Interviewer: Our target is a KTSC domain-containing protein from Bacteroidota: METSPTFEIILSDITMVVTSHIVANDEVFRIEFSDKRPALVVHEALGGNRPFWTSIPQGRQKEAEFFGARIAEYLKNK

The starting antibody Fv is: VH: QVQLQESGPGLVQPSQSLSITCTVSGFSLSDYDIHWVRQSPGKGLEWLGVIYYSGFTYYNAAFISRLSISKDNSKSQVFFKMNSLQTNDTAIYFCVRLSEGGTYFDYWGQGTLVTVSA VL: DVLMTQTPLSLPVSLGDQASISCRSSQTLVDLDGNNSLEWYLQKPGQSPKLLIYKASNRFSGVPDRFSGSGSGTDFTLKISRVEAADLGVYYCFQRLQYPLTFGGGTKLEIK

Computed backbone of the complex, before any changes:
Amino acid sequence: METSPTFEIILSDITMVVTSHIVANDEVFRIEFSDKRPALVVHEALGGNRPFWTSIPQGRQKEAEFFGARIAEYLKNK
Amino acid sequence: QVQLQESGPGLVQPSQSLSITCTVSGFSLSDYDIHWVRQSPGKGLEWLGVIYYSGFTYYNAAFISRLSISKDNSKSQVFFKMNSLQTNDTAIYFCVRLSEGGTYFDYWGQGTLVTVSA
Amino acid sequence: DVLMTQTPLSLPVSLGDQASISCRSSQTLVDLDGNNSLEWYLQKPGQSPKLLIYKASNRFSGVPDRFSGSGSGTDFTLKISRVEAADLGVYYCFQRLQYPLTFGGGTKLEIK
């Protein structure tokens, strides 16, 4: 069983508990929130040649962009 | 009252471009994603692409070379353009709203028939 | 791409019959939280599609309880316990788990 890395990102109003997973050869991130909103799964996809964060399943695009940017920032500073 | 309404040319000749305007009311385009779906006799329903609330777009790879979606939030209009039409592009074209929270397609336009014929 | 295969393509019934429509996907539609990302839409003649079922088994508001969705993974079923004239039309299954978003080919429910 692969061990999934888990990390926390603390925002002023919310703590994100983020777990990395591999789904169909793509890295995805599952986010649990301290404010108990529904968990969110995001990944960075390519729209043509342009990367963007989006949710799996599709539909939570505003959250995916905002929280995905925080994950990207965390990973760059790691 | 949420409403979406497509307006298109009806008849288009092969190799020409298609332009459809989706006019919305009862909600702001800055808050919702708008999807485009077409329906043809041979293929049923096909998803074409989306313009997100932010204006960013994502297209079905089968159409990416000839499809462009844009919008003007202040006019409550979404613009669909597809180049290089062929007869198999004959279809009813719909603009569709994704629900708040992103759970399902909650409102569909009535659709506009586009016939591609010489 | 996720291929969505519906059977049958045409389903003739008498009013009051039970109807059963199958949808199979080429890949699992189960997300990381265990939800099936599968929707059912009905398009009545001359109308736009309308949502019936989301997440495989949840009825949308206002949908009669004679409609039921079931299944998991790659195999899904829509059942109509007592077909009424208002139920006639084309039924589509739909997945939003992966781009491109894809519909099944449709099942036409029609009177014998």
């Amino acid at each position: 069983m692969e061990t999934s890395p888990t990390f926390e990102i603390i925002l002023s109003d919310i703590t994100m508990v983020v777990t990395s997973h591999i789904v169909a050869n793509d890295e995805v991130f599952r986010i649990e929130f301290s404010d108990k909103r529904p968990a969110l799964v995001v990944h960075e996809a390519l729209g043509g040649n342009r990367p963007f964060w989006t949710s799996i399943p599709q539909g939570r695009q505003k959250e995916a962009e905002f929280f995905g940017a925080r994950i990207a920032e965390y990973l760059k500073n790691k | 009252q949420v409403q979406l309404q497509e307006s298109g040319p009806g008849l288009v000749q092969p190799s020409q471009s298609l332009s459809i305007t989706c006019t919305v009311s009862g909600f702001s385009l800055s808050d919702y994603d708008i999807h485009w779906v077409r329906q043809s006799p041979g293929k049923g329903l096909e998803w074409l692409g989306v313009i997100y609330y932010s204006g960013f777009t994502y297209y079905n790879a089968a159409f990416i070379s000839r499809l462009s979606i844009s919008k003007d939030n202040s006019k409550s209009q979404v613009f669909f353009k597809m180049n290089s039409l062929q007869t198999n592009d004959t279809a009813i074209y719909f603009c569709v709203r994704l629900s708040e929270g992103g759970t399902y397609f909650d409102y569909w336009g009535q659709g506009t028939l586009v016939t591609v014929s010489a | 791409d996720v291929l969505m295969t519906q059977t049958p393509l045409s389903l003739p019934v008498s009013l009051g019959d039970q109807a059963s429509i199958s949808c199979r996907s080429s890949q699992t539609l189960v997300d990381l939280d265990g939800n099936n990302s599968l929707e059912w839409y009905l398009q009545k003649p001359g109308q736009s599609p309308k949502l019936l079922i989301y997440k495989a088994s949840n009825r949308f508001s206002g949908v009669p309880d004679r409609f039921s969705g079931s299944g998991s993974g790659t195999d899904f079923t829509l059942k109509i316990s007592r077909v009424e004239a208002a139920d006639l039309g084309v039924y589509y299954c739909f997945q939003r788990l992966q781009y491109p978003l894809t519909f099944g080919g449709g099942t036409k429910l029609e009177i014998k």

How does it sit?

Designer: I'll mark antibody residues HC or LC, numbered sequentially along the heavy or light chain; unmarked residues are the target's. The HC loops meet Phe52 and the helical residues Gln61, Lys62 and Glu65. The LC loops cover the Pro57–Gln58 loop and strand residues His21, Arg30 and Val41. All structures and binding changes here are computed, not measured.

Interviewer: Would mutating LC tyrosine 99 to phenylalanine make it bind less well?

Designer: No, it is predicted to bind better, and becomes the running best. This CDR-L3 ring loses its hydrogen bond to Gln58 but still rests against it, while HC Tyr52 gains one. Gln58 may be better served by that partner.

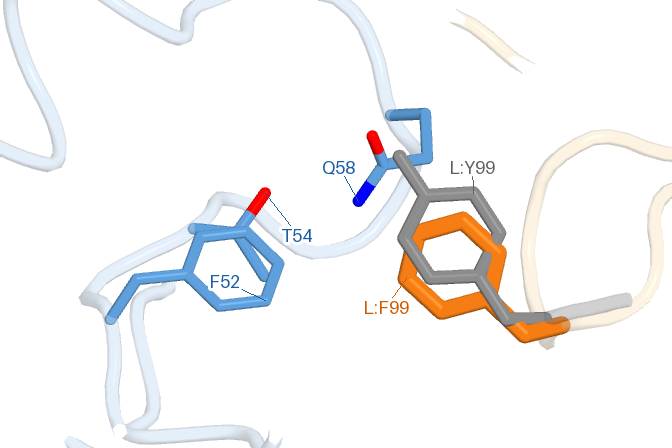
LC tyrosine 99 to phenylalanine, old side chain gray and new orange, with target Phe52, Thr54 and Gln58 in blue. Each close-up shows one of several predicted models, with close polar atoms joined by dashes; the text counts only contacts that most of the models share.

Interviewer: Do HC tyrosine 52 to leucine and HC glycine 102 to asparagine strengthen its hold?

Designer: No, predicted binding gets far weaker, so both are dropped. Leucine cannot supply the tyrosine's hydrogen bond, or its ring against Phe52 and Gln61. However, no reliable pose emerges, and neither mutation can be blamed alone.

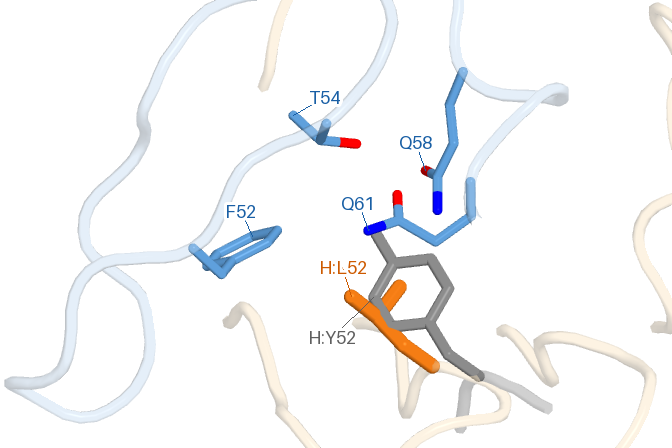
HC tyrosine 52 to leucine, with target Phe52, Gln58 and Gln61.

Interviewer: What are HC aspartate 33 to phenylalanine and HC tyrosine 53 to arginine likely to do to binding?

Designer: Likely diminish it greatly; neither is kept. HC Asp33 only grazes Gln61, whereas HC Tyr53 lies along the helix and hydrogen-bonds to Glu65. Losing that fit may matter, though the variant's placement is uncertain.

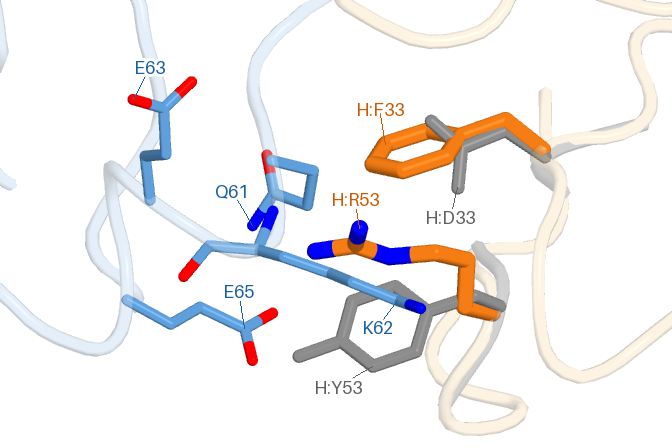
HC aspartate 33 to phenylalanine and tyrosine 53 to arginine, overlaid on the earlier pose beside target Gln61, Lys62 and Glu65.

Interviewer: Do HC phenylalanine 56 to methionine, HC glycine 101 to lysine and HC glycine 102 to phenylalanine disrupt association?

Designer: No, modelled association improves, and all three carry forward. The flexible methionine in CDR-H2 keeps Gly47 and Phe52 and adds Arg50. Neither new CDR-H3 side chain touches the target consistently, and the credit can't be divided.

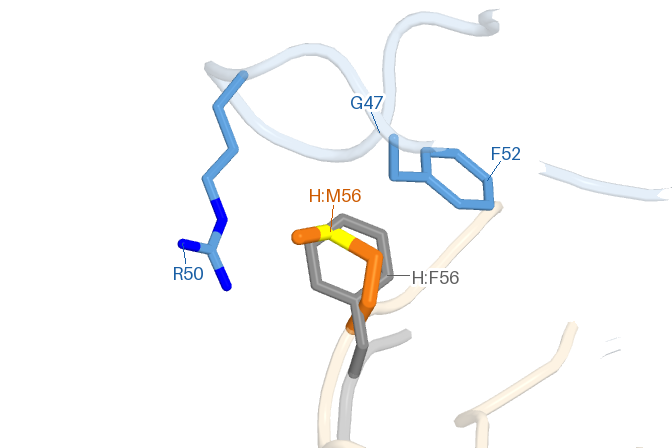
HC phenylalanine 56 to methionine, with target Gly47, Arg50 and Phe52.

Interviewer: Is LC arginine 96 to glutamine predicted to strengthen or weaken binding?

Designer: Predicted to weaken it, so arginine stays. It makes two hydrogen bonds to the Gln58 backbone, and glutamine loses the one from its own main chain. LC Leu97 also leaves Pro57. New packing nearby apparently doesn't compensate.

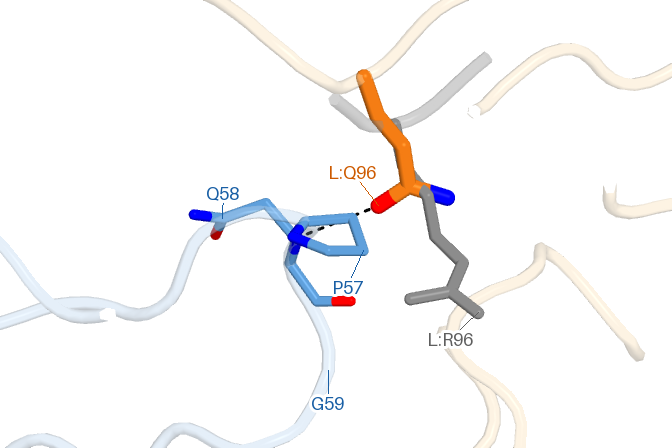
LC arginine 96 to glutamine, with target Pro57, Gln58 and Gly59.

Interviewer: Does LC aspartate 33 to phenylalanine make a stronger binder?

Designer: No, a weaker one by prediction, and it is discarded. This CDR-L1 position trades a salt bridge with Arg30 for packing against Arg30, Ala39, Leu40 and Val41. Pairing the charge seems worth more than covering extra surface.

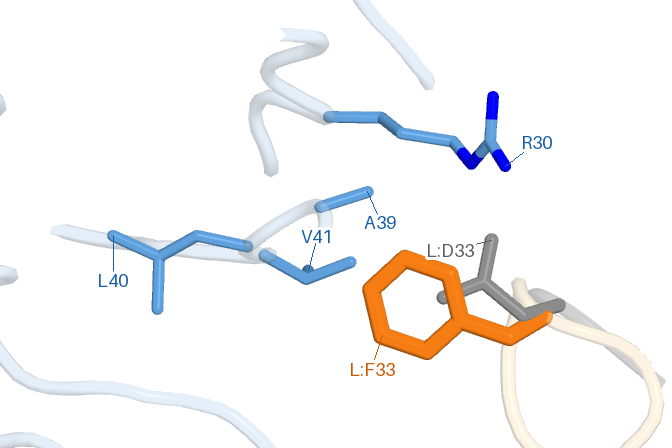
LC aspartate 33 to phenylalanine, with target Arg30, Ala39, Leu40 and Val41.

Interviewer: Would the LC phenylalanine 99 to tyrosine design bind less well than the running best?

Designer: Yes, far less well in the prediction, so phenylalanine remains. The hydroxyl regains its bond to Gln58, but perhaps that doesn't repay the cost of shedding water. The contacts don't explain so large a drop.

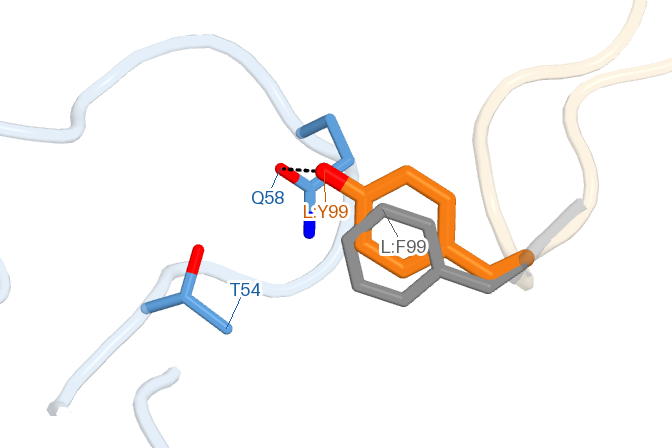
LC phenylalanine 99 to tyrosine, with target Thr54 and Gln58.

Interviewer: Do HC aspartate 31 to methionine, HC tyrosine 53 to lysine and LC serine 37 to threonine strengthen the hold?

Designer: No, computed binding gets much weaker, and none survives. They remove the charge pairing with Lys62 and the ring along the helix; the serine only brushes Pro57. Without a trustworthy pose, the cause stays uncertain.

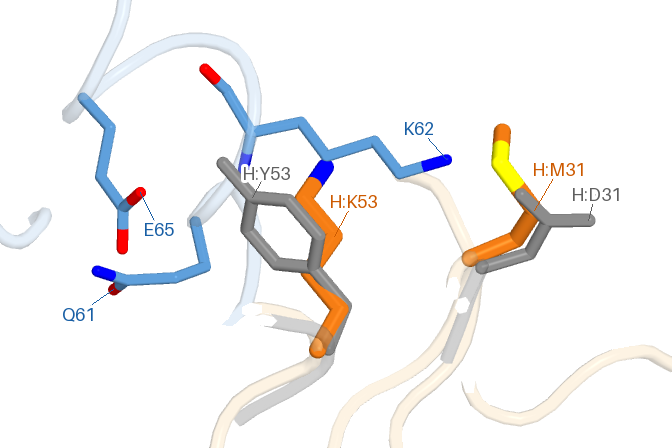
HC aspartate 31 to methionine and tyrosine 53 to lysine, overlaid on the earlier pose beside target Gln61, Lys62 and Glu65.

Interviewer: What are HC tyrosine 53 to glutamate, LC aspartate 33 to asparagine and LC leucine 101 to isoleucine likely to do?

Designer: Likely diminish binding sharply, so the running best stands. Glutamate could repel Glu65, and asparagine lacks the charge for Arg30, while the leucine has little contact with Gln58 to lose. That is inference, since this design has no dependable pose.

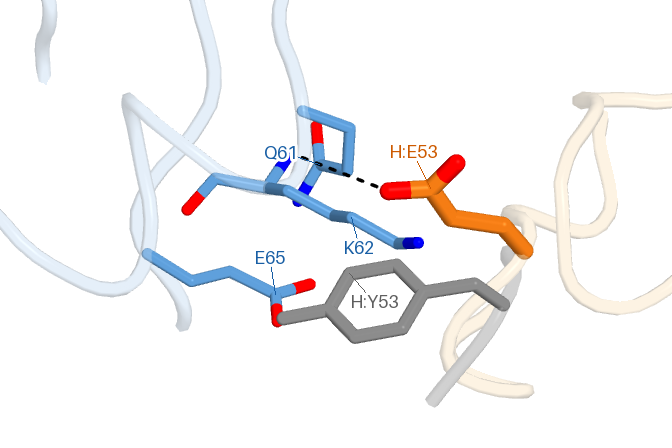
HC tyrosine 53 to glutamate, with target Gln61, Lys62 and Glu65.

Interviewer: Does HC methionine 56 to glycine disrupt association?

Designer: No, predicted association is about the same, and methionine stays. Packing against Gly47, Arg50 and Phe52 disappears, while HC Ser54 gains a hydrogen bond to Glu65. Either these offset each other or that packing contributes little.

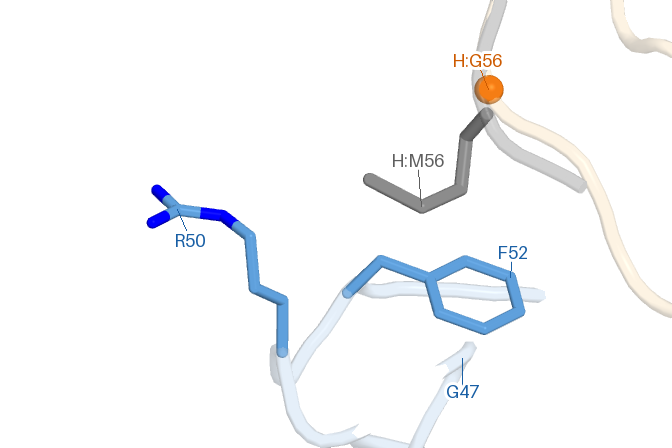
HC methionine 56 to glycine, with target Gly47, Arg50 and Phe52.

Interviewer: Is HC methionine 56 to asparagine predicted to strengthen or weaken binding?

Designer: Predicted to strengthen it greatly, giving a new running best. Asparagine gives up Gly47 and Arg50, keeps Phe52, and donates a hydrogen bond to Glu65. HC Ser54 bonds there too, but it also does so with glycine, so asparagine's own contacts probably make the difference.

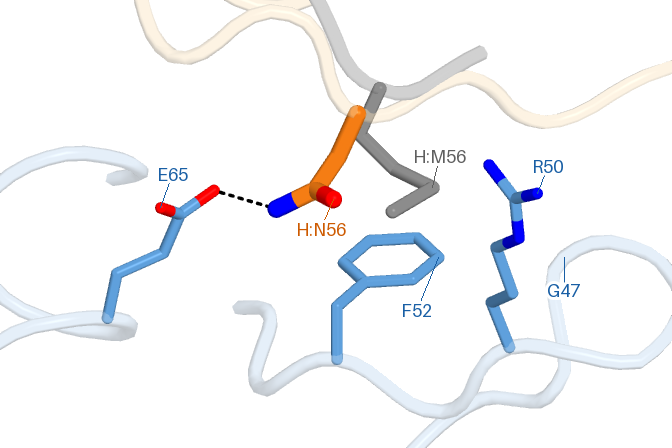
HC methionine 56 to asparagine, with target Gly47, Arg50, Phe52 and Glu65.

Interviewer: Do LC leucine 32 to phenylalanine and LC phenylalanine 99 to aspartate make a stronger binder?

Designer: No, it is expected to be weaker, and both are dropped. The new ring extends beyond His21 and Val41 to Val23, Val28 and Arg30, but aspartate scarcely reaches Gln58. Lost nonpolar packing there may outweigh the gains, although neither mutation is isolated.

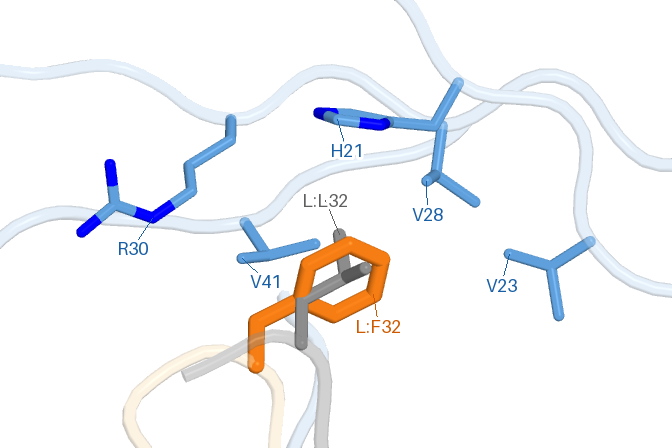
LC leucine 32 to phenylalanine, with target His21, Val23, Val28, Arg30 and Val41.

Interviewer: Would the HC asparagine 56 to tyrosine design bind less well?

Designer: No, about as well by prediction, so asparagine remains. Tyrosine loses the hydrogen bond but lies against Arg50, Phe52 and Glu65. Broader packing that reaches Glu65 may substitute for bonding to it.

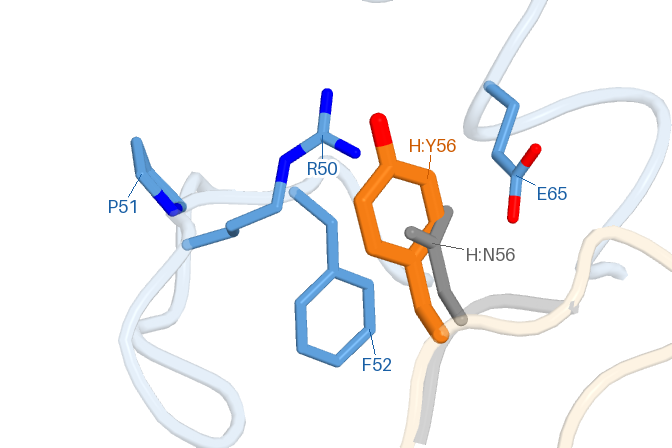
HC asparagine 56 to tyrosine, with target Arg50, Phe52 and Glu65.

Interviewer: Do HC leucine 98 to phenylalanine and HC threonine 103 to alanine strengthen the hold?

Designer: Yes, modelled binding strengthens, and both join the running best. Both original CDR-H3 residues touch Gly59; phenylalanine still does, while alanine lets go. HC Glu100 now settles against Gly59 and Arg60, and HC Asp31 swaps its Lys62 salt bridge for a backbone hydrogen bond. Together, the mutations may reseat the loop.

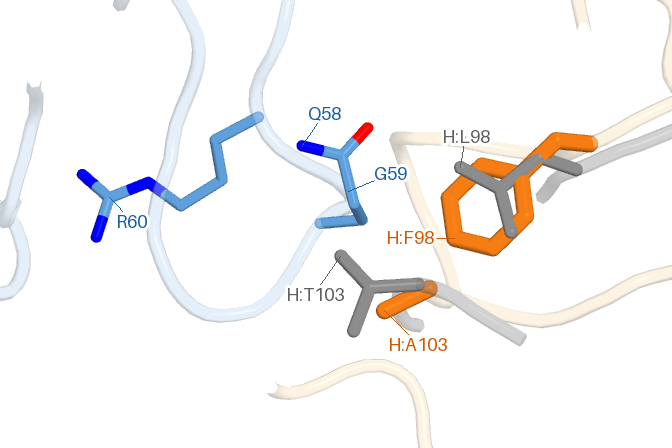
HC leucine 98 to phenylalanine and threonine 103 to alanine, with target Gln58, Gly59 and Arg60.

Interviewer: What's LC phenylalanine 99 to isoleucine likely to do to binding?

Designer: Likely very little, and phenylalanine stays. Isoleucine also leans on Gln58, although HC Tyr58 loses touch with Leu46. A bulky nonpolar side chain seems sufficient, with or without a ring.

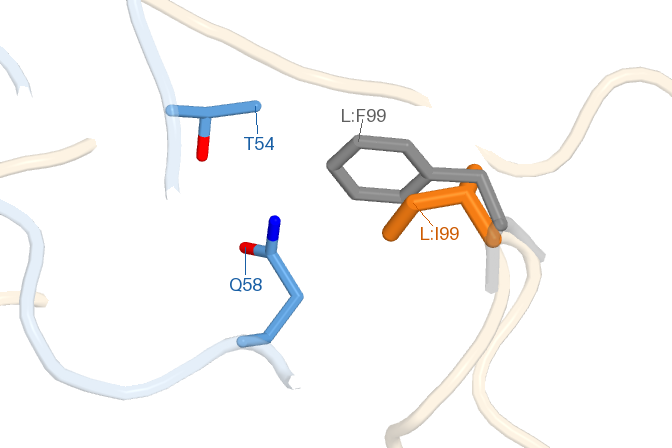
LC phenylalanine 99 to isoleucine, with target Thr54 and Gln58.

Interviewer: Do HC aspartate 31 to glycine, HC tyrosine 58 to arginine and LC leucine 101 to valine disrupt association?

Designer: Yes, predicted association weakens, so none is kept. Glycine preserves the backbone bond to Lys62, but arginine loses Ala45 and Leu46, keeping only Phe52. The shorter valine hardly reaches Gln58, and LC Arg96 and LC Phe99 stop packing there. Thinner packing at both patches is a plausible cause.

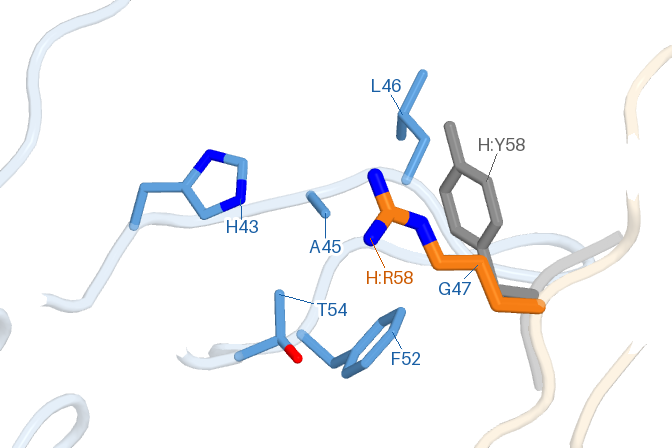
HC tyrosine 58 to arginine, with target Ala45, Leu46 and Phe52.

Interviewer: Which design is best overall?

Designer: The one carrying HC Asn56, HC Phe98, HC Lys101, HC Phe102, HC Ala103 and LC Phe99. Its interface is confidently modelled, and it is predicted to bind far better than the start: VH: QVQLQESGPGLVQPSQSLSITCTVSGFSLSDYDIHWVRQSPGKGLEWLGVIYYSGNTYYNAAFISRLSISKDNSKSQVFFKMNSLQTNDTAIYFCVRFSEKFAYFDYWGQGTLVTVSA VL: DVLMTQTPLSLPVSLGDQASISCRSSQTLVDLDGNNSLEWYLQKPGQSPKLLIYKASNRFSGVPDRFSGSGSGTDFTLKISRVEAADLGVYYCFQRLQFPLTFGGGTKLEIK

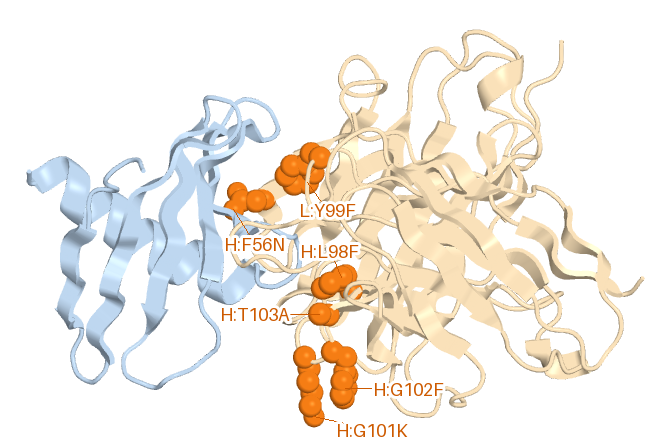
The final complex, target pale blue and binder pale orange, with side chains that differ from the start as orange spheres.

Interviewer: What does this target want from a binder?

Designer: Around Phe52 and the helix, the predictions favor keeping HC Tyr52, HC Tyr53 and HC Tyr58, though each is replaced only alongside other mutations. They favor engaging Glu65 through HC Tyr53, HC Ser54 and either asparagine or tyrosine at HC 56.

Around Gln58 and Gly59, they favor LC Arg96 for its backbone bonds, phenylalanine or isoleucine at LC 99, and HC Phe98 paired with HC Ala103. Opposite Arg30, they favor the negative charge of LC Asp33.

They argue against tyrosine at LC 99, against trading the Arg30 salt bridge for bulk and, more tentatively, against charged residues at HC 53 or LC 99.